Mutating a minibinder against a Sulfuricurvum DUF2249 protein

The target was the DUF2249 domain-containing protein from Sulfuricurvum.

Target sequence: MILLDIREYDHPVPLEMAVNAFKKLSGDEIVHMIHRREPIPLFEIIVKNDGRYLSVMEREDLWHIYFTRSSAVKLEHEHV

Starting binder: MKEKSEKERILEEAVDLFLEGNIEKLEEFLVKHEPSFAKVIERTKKKNISSESLRFAYLEAFAEYLGLI

Predicted complex (target, then binder):
């Protein structure tokens, strides 16, 4: 699982970094992105390019986004 | 839910144009929906950044205008 914490960056850097990470994915790789808000434009891009994602809000200003190009890998968030 | 708001449909079309890579078509679409966006485009172009980076900046700013982020 590839960690991508973009909470310190401002627009448009978070989206650009996330899309570049998505393009580099292969096999069953998963990106775990940490963001201060829900990245709606990213989800549209992922879905339109046959990707899959899971979005989880842990708390206000703390979002976990998991995305992959794999059709098979399970996307899940563990709270431990 | 499956319900997609008008704002979400507009963003989806903007993403389609973003993915096409035709920056002029994207710019025309954004200004059509938000005329004040012409100033955002003008200001951003003066930063002398790549066409790809411009498209990312447009998409993020537009999603913000729509209230989706």
């Amino acid at each position: 699982m590839i960690l991508l914490d973009i909470r310190e960056y401002d627009h448009p850097v978070p989206l650009e970094m996330a899309v570049n990470a998505f393009k580099k994915l292969s096999g069953d790789e998963i990106v775990h992105m940490i963001h201060r808000r829900e990245p709606i434009p990213l989800f549209e891009i992922i879905v339109k390019n046959d990707g899959r994602y899971l979005s989880v809000m842990e708390r206000e200003d703390l979002w976990h986004i998991y995305f992959t190009r794999s059709s098979a890998v399970k996307l899940e968030h563990e709270h431990v | 839910m499956k319900e997609k708001s008008e704002k979400e449909r507009i963003l989806e079309e903007a993403v389609d144009l973003f993915l096409e890579g035709n920056i002029e078509k994207l710019e025309e679409f954004l200004v059509k929906h938000e005329p004040s966006f012409a100033k955002v485009i003008e200001r951003t172009k003066k930063k002398n950044i790549s066409s790809e980076s411009l498209r990312f900046a447009y998409l993020e700013a537009f999603a913000e205008y729509l209230g989706l982020i």

All structures and outcomes here were computed, and none was tested by experiment.

The first design changed M to N at position 1 and I to Q at position 69. It ranked better than the start and became the reference, the best design so far, on which new mutations were made and judged. At the binder's tail, I69 had touched target R37 and I40, whereas Q69 lay against P41. Position 1 made no lasting contact, so the tail was the likelier cause, though it was not tested alone.

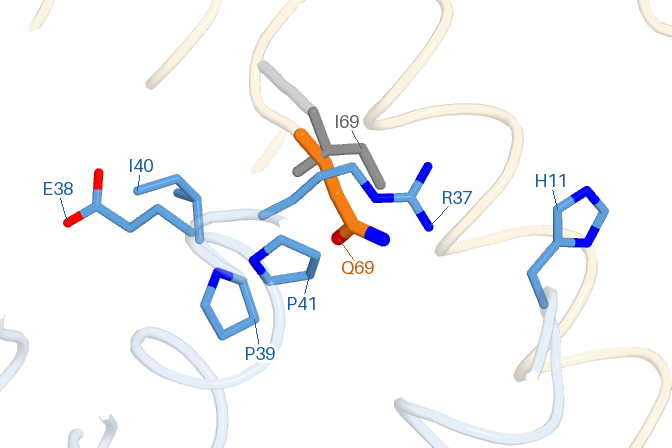
I to Q at position 69 near target R37, I40 and P41, with the old side chain gray, the new one orange and target residues blue. In every panel, a dashed line is a polar contact in that particular model; the text counts only contacts that most of the models share.

The next design combined S to E at position 51 with Q to I at position 69, and it ranked worse. Position 51 stayed off the target, while binder I69 returned to target R37 and I40. Binder E64 lost its salt bridge to R37, and binder L59 lost contact with target L15.

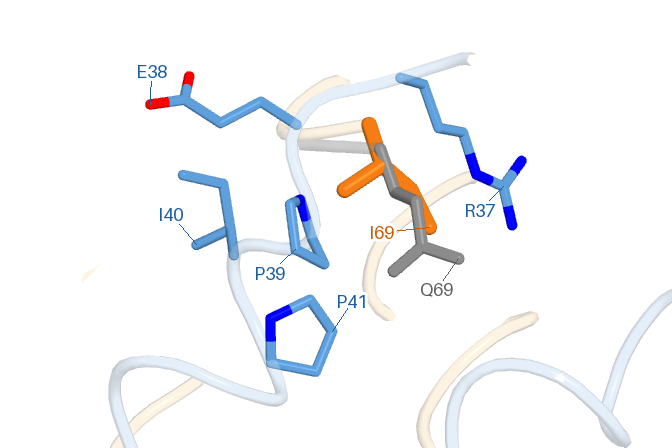
Q to I at position 69, beside target R37, I40 and P41.

Changing E to M at position 60 was disfavored by the calculation. Both side chains reached from binder helix 4 to target H11, P12 and L15. Binder F56 gained target P12 while binder L11 lost target P41, an exchange that did not clearly explain the result.

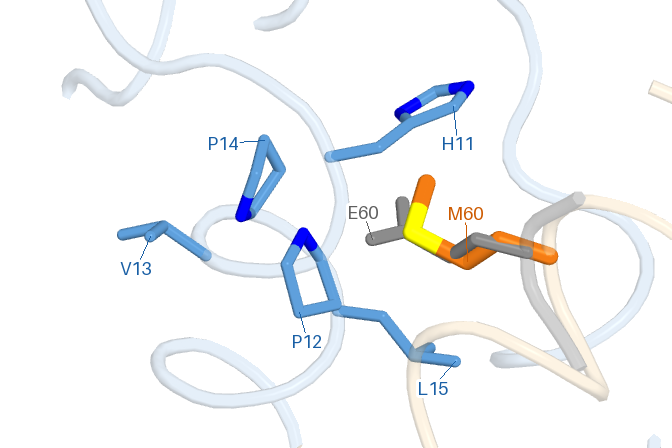
E to M at position 60, with target H11, P12 and L15.

With E to W at position 12 and Q to Y at position 69, the design was far inferior by the score. In binder helix 1, W12 made backbone hydrogen bonds with target E44 and K48 but gave up the salt bridge to K48. Binder Y69 spread over target H11, R37 through P39, and P41, and hydrogen bonded to H35. Broader contact was no guarantee of a better prediction.

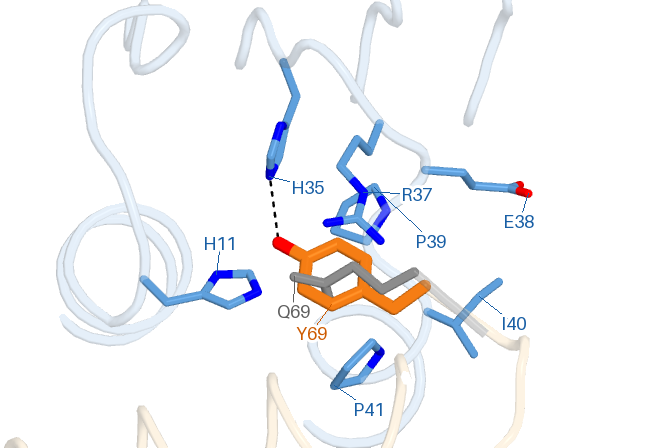
Q to Y at position 69, among target H11, H35, R37 and P41.

The mutation F to E at position 56 was predicted to weaken binding greatly. In helix 4, the phenylalanine had covered target L15, E16 and V19, and the mutant could not be placed reliably on the target. Glutamate probably removed a hydrophobic anchor while putting negative charge beside target E16.

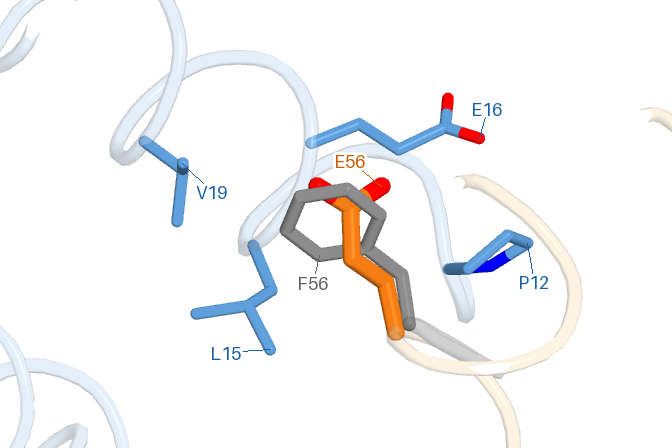
F to E at position 56, with target L15, E16 and V19.

Together, V to A at position 31, E to R at position 64 and Q to I at position 69 ranked worse. Binder position 64 traded its salt bridge with target R37 for a hydrogen bond to H11, and binder E60 paired with R37 instead. The new isoleucine touched target R37, I40 and P41, while binder L11 lost the latter two. Position 31 made no steady contact. Positive charge near target R37 may have contributed.

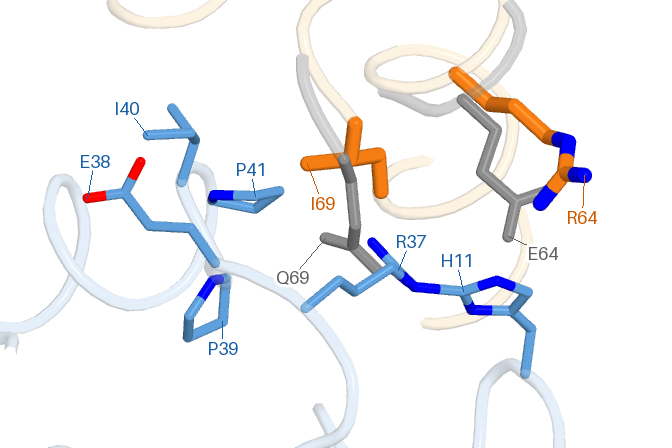
Q to I at position 69 and E to R at position 64, near target H11, R37 and I40.

A design with L to M at position 11, V to I at position 15 and F to Y at position 56 was inferior by the score. Binder M11 kept target P41 but lost I40, binder I15 added P41, and binder Y56 matched the phenylalanine's contacts. These modest shifts singled out no cause.

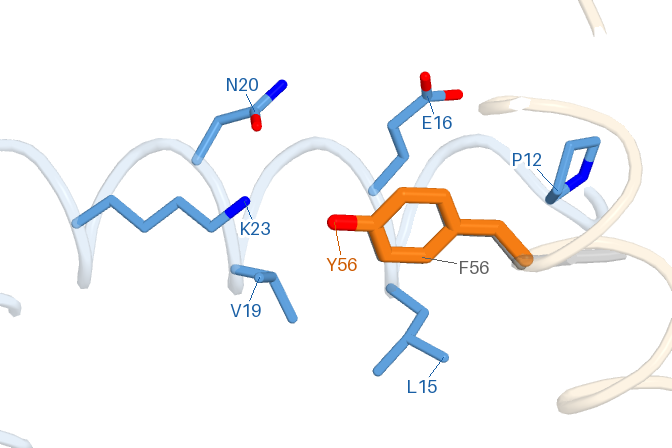
F to Y at position 56, facing target L15, E16 and V19.

Combining L to V at position 11, S to K at position 53 and L to W at position 59 was strongly disfavored by the calculation. Binder K53 formed a salt bridge with target E16, but binder V11 lost target I40 and P41 and only grazed E44. Binder W59 left target L15, kept P41 and reached E44 and I45. Disturbed hydrophobic packing may have outweighed the new charge pair.

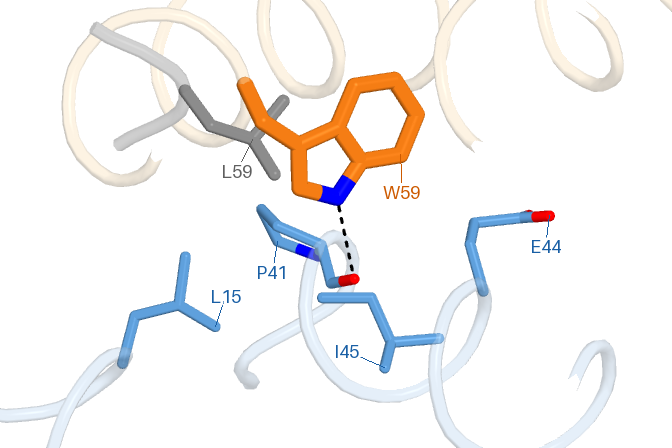
L to W at position 59, with target L15, P41, E44 and I45.

Mutating L to W at position 68 ranked worse. Either tail residue rested on target I40, but with tryptophan, binder E64 lost its salt bridge to target R37 and binder Q69 left target P41. The larger ring seemed to displace its neighbors.

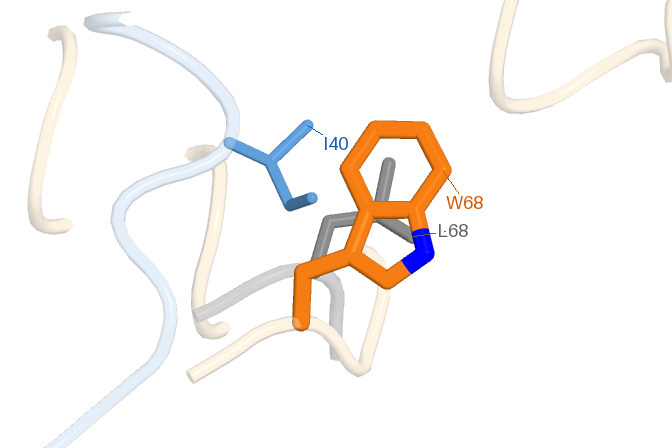
L to W at position 68, against target I40.

On its own, E to W at position 12 was predicted to weaken binding. Tryptophan still lay against target E44 and K48, but a backbone hydrogen bond replaced the salt bridge to K48. Binder E64 also lost its pairing with target R37, although binder Q69 gained a hydrogen bond to the backbone of target I40.

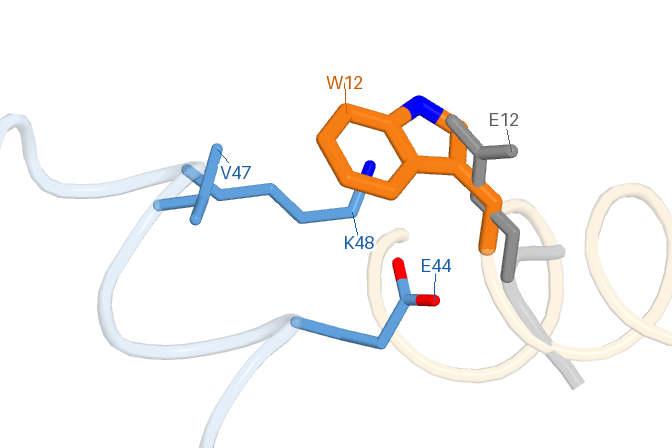
E to W at position 12, near target E44, V47 and K48.

At the same site, E to S at position 12 was superior by the score and gave the new reference. Glutamate had paired with target K48 while sitting close to the negative target E44. Serine held K48 through a hydrogen bond, plausibly relieving the repulsion without the bulk of tryptophan.

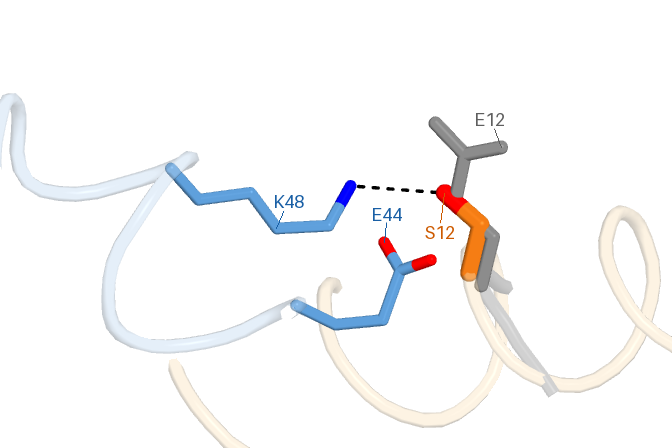
E to S at position 12, beside target E44 and K48.

The pair L to V at position 11 and L to F at position 59 ranked far worse. Binder L11 had touched target I40 and P41, and binder L59 had touched target L15 and P41. No dependable complex emerged, hinting that the fit around P41 was sensitive to side chain shape.

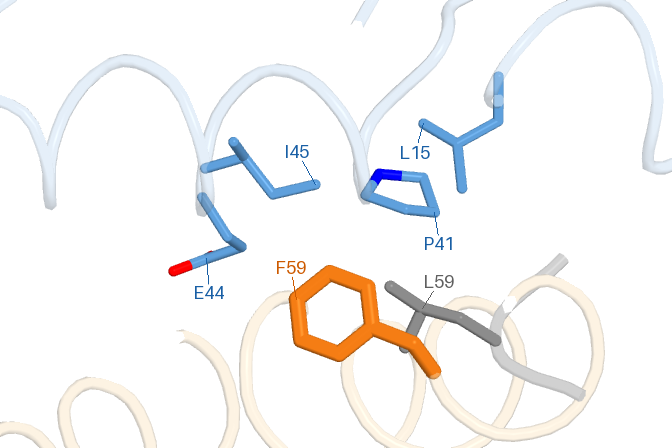
L to F at position 59, with target L15, P41 and I45.

Another design carried S to N at position 12, F to I at position 18 and A to F at position 57, and it was far inferior by the score. Binder N12 hydrogen bonded to target E44 and K48, and binder F57 reached target H11 as well as P12, but position 18 lost target I45. That loss, or crowding at position 57, could have been responsible.

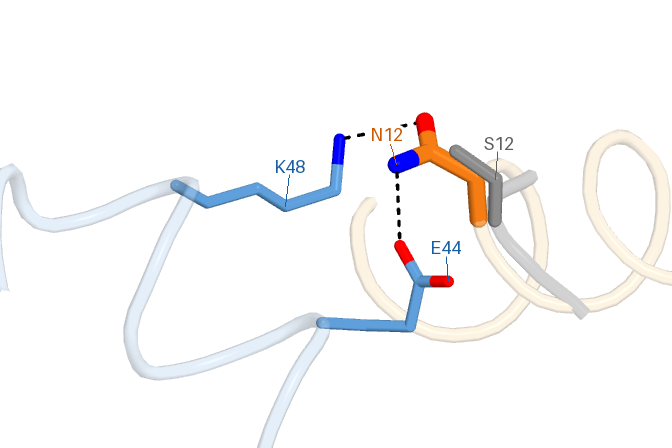
S to N at position 12, beside target E44 and K48.

Changing E to K at position 24 and T to I at position 44 was favored by the calculation, and both mutations entered the reference. Neither site, in binder helices 2 and 3, steadily touched the target. Binder E52 no longer sat near the like charge of target E16, and binder L68 left target I40, so any benefit appeared indirect.

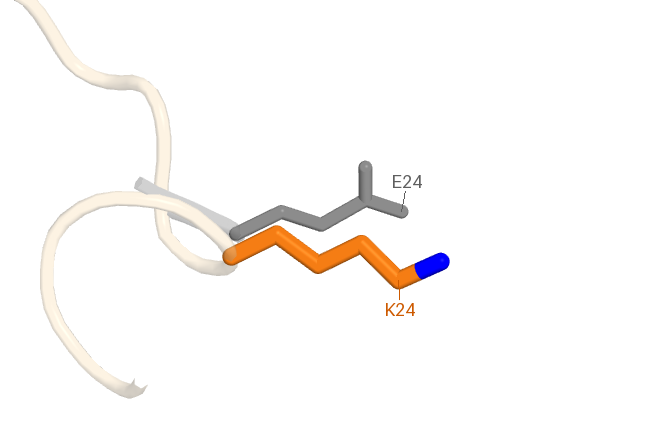
E to K at position 24, with no target residue near enough to draw.

The combination of I to T at position 49, S to T at position 53 and Q to L at position 69 ranked worse. Binder loop position 49 lost target P12, and binder T53 merely brushed P12 and E16, dropping serine's hydrogen bond to E16. Binder L69 kept target P41 but not R37, so all three sites gave something up.

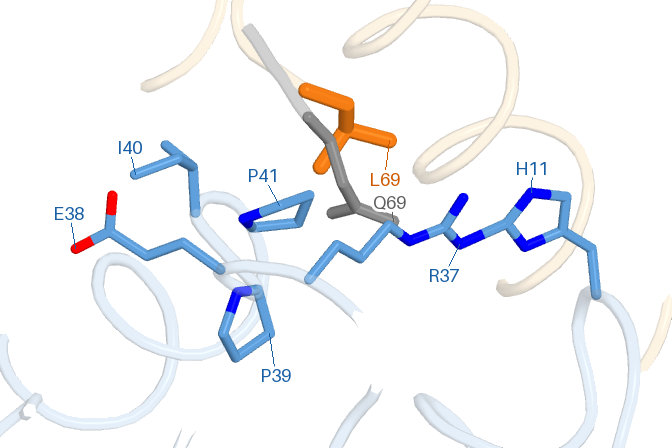
Q to L at position 69, near target R37, I40 and P41.

Introducing V to H at position 15 and I to E at position 49 was predicted to weaken binding sharply. Binder V15 had nestled against target E44, I45 and K48, and binder I49 against target P12. The mutant's placement was uncertain, perhaps because polar groups had replaced hydrophobic ones at both sites.

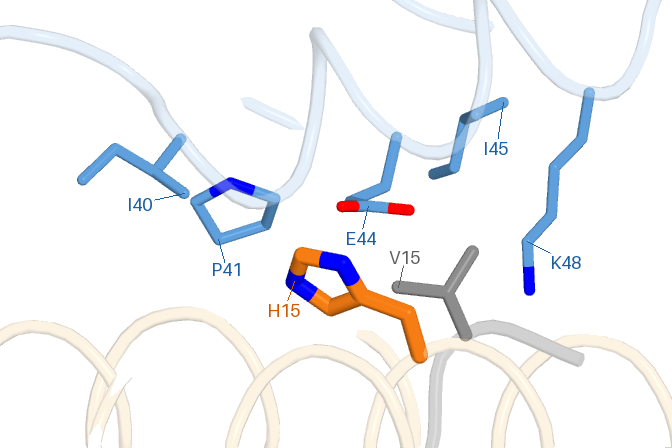
V to H at position 15, with target E44, I45 and K48.

A design with H to N at position 33, S to T at position 53 and E to D at position 60 ranked better and became the reference. Position 33 stayed off the interface. This time binder T53 both hydrogen bonded to target E16 and rested against it. The shorter binder D60 left target H11 and L15 for a salt bridge with R37, while binder F56 gained target P12. No single mutation could be credited.

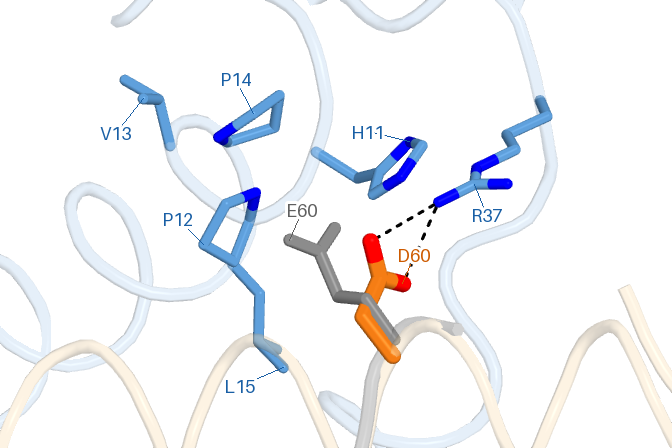
E to D at position 60, with target H11, L15 and R37.

Pairing D to Y at position 16 with F to I at position 56 was heavily disfavored by the calculation. Binder Y16 only skimmed target K48, where aspartate had made a salt bridge. Binder I56 kept target L15 and E16 but lost P12 and V19. Either loss could have mattered.

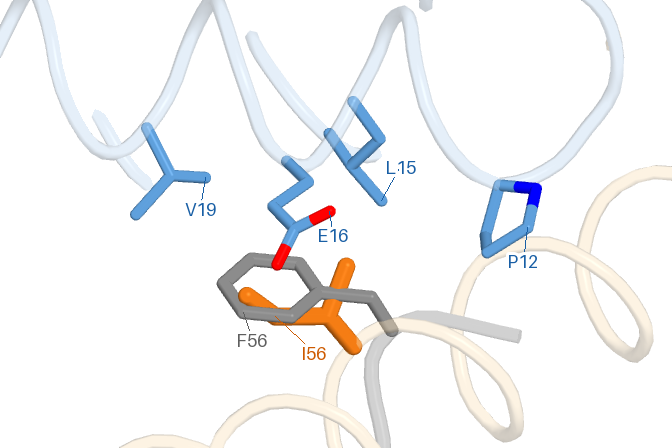
F to I at position 56, facing target P12, L15, E16 and V19.

With N to G at position 48, A to S at position 57 and D to E at position 60, the design was inferior by the score. Binder position 48 made no steady contact, and binder S57 kept target P12. Binder E60 retained the salt bridge to target R37 and regained H11 and L15, while binder Q69 lost its packing against target I40. The contacts offered no clear explanation.

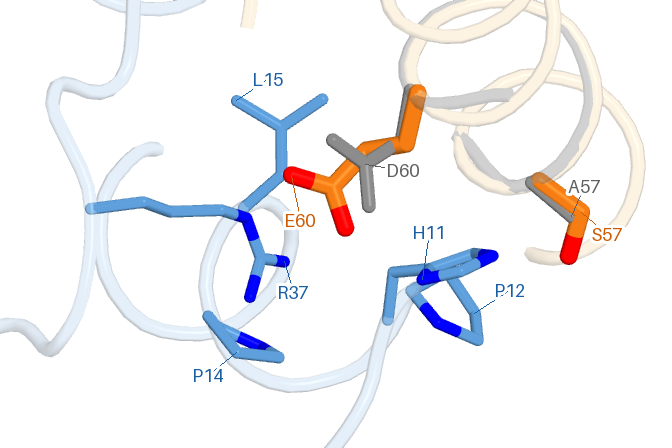
D to E at position 60 and A to S at position 57, near target H11, P12, L15 and R37.

The best design overall ranked far better than the start and had a confidently predicted interface. Its new residues were N1, S12, K24, N33, I44, T53, D60 and Q69.

Final binder: NKEKSEKERILSEAVDLFLEGNIKKLEEFLVKNEPSFAKVIERIKKKNISSETLRFAYLDAFAEYLGLQ

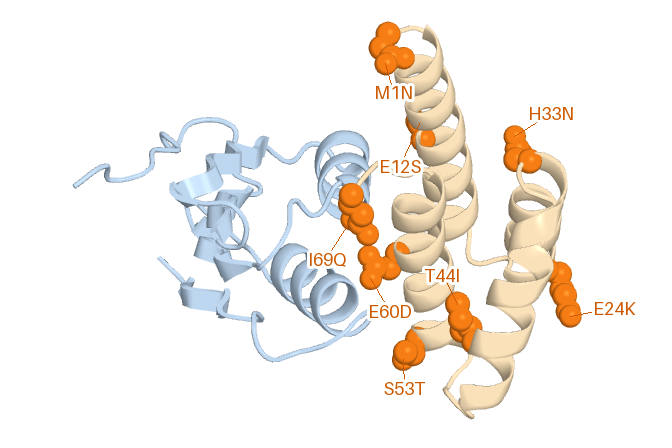
The final complex, with the target pale blue, the binder pale orange and side chains that differ from the start as orange spheres.

The predictions favored a closely fitted hydrophobic center with polar edges. In the center, binder F56 covered target P12, L15, E16 and V19, binder A57 met P12, binder L59 and A63 met P41, and binder V15 and F18 met I45. At the edges, the small neutral S12 and acidic D16 of the binder engaged target K48, with binder L19 alongside. The hydroxyl of binder T53 suited target E16, the acidic binder D60 and E64 paired with target R37, and the polar binder Q69 hydrogen bonded to the backbone of target I40.

Single mutations argued against glutamate at binder position 56, methionine at 60 and tryptophan at 12 or 68. Less directly, combined mutations argued against aromatic rings at 57 or 59, replacing the hydrophobic residues at 11, 15, 18 or 49, removing the acids at 16 or 64, and making position 69 hydrophobic.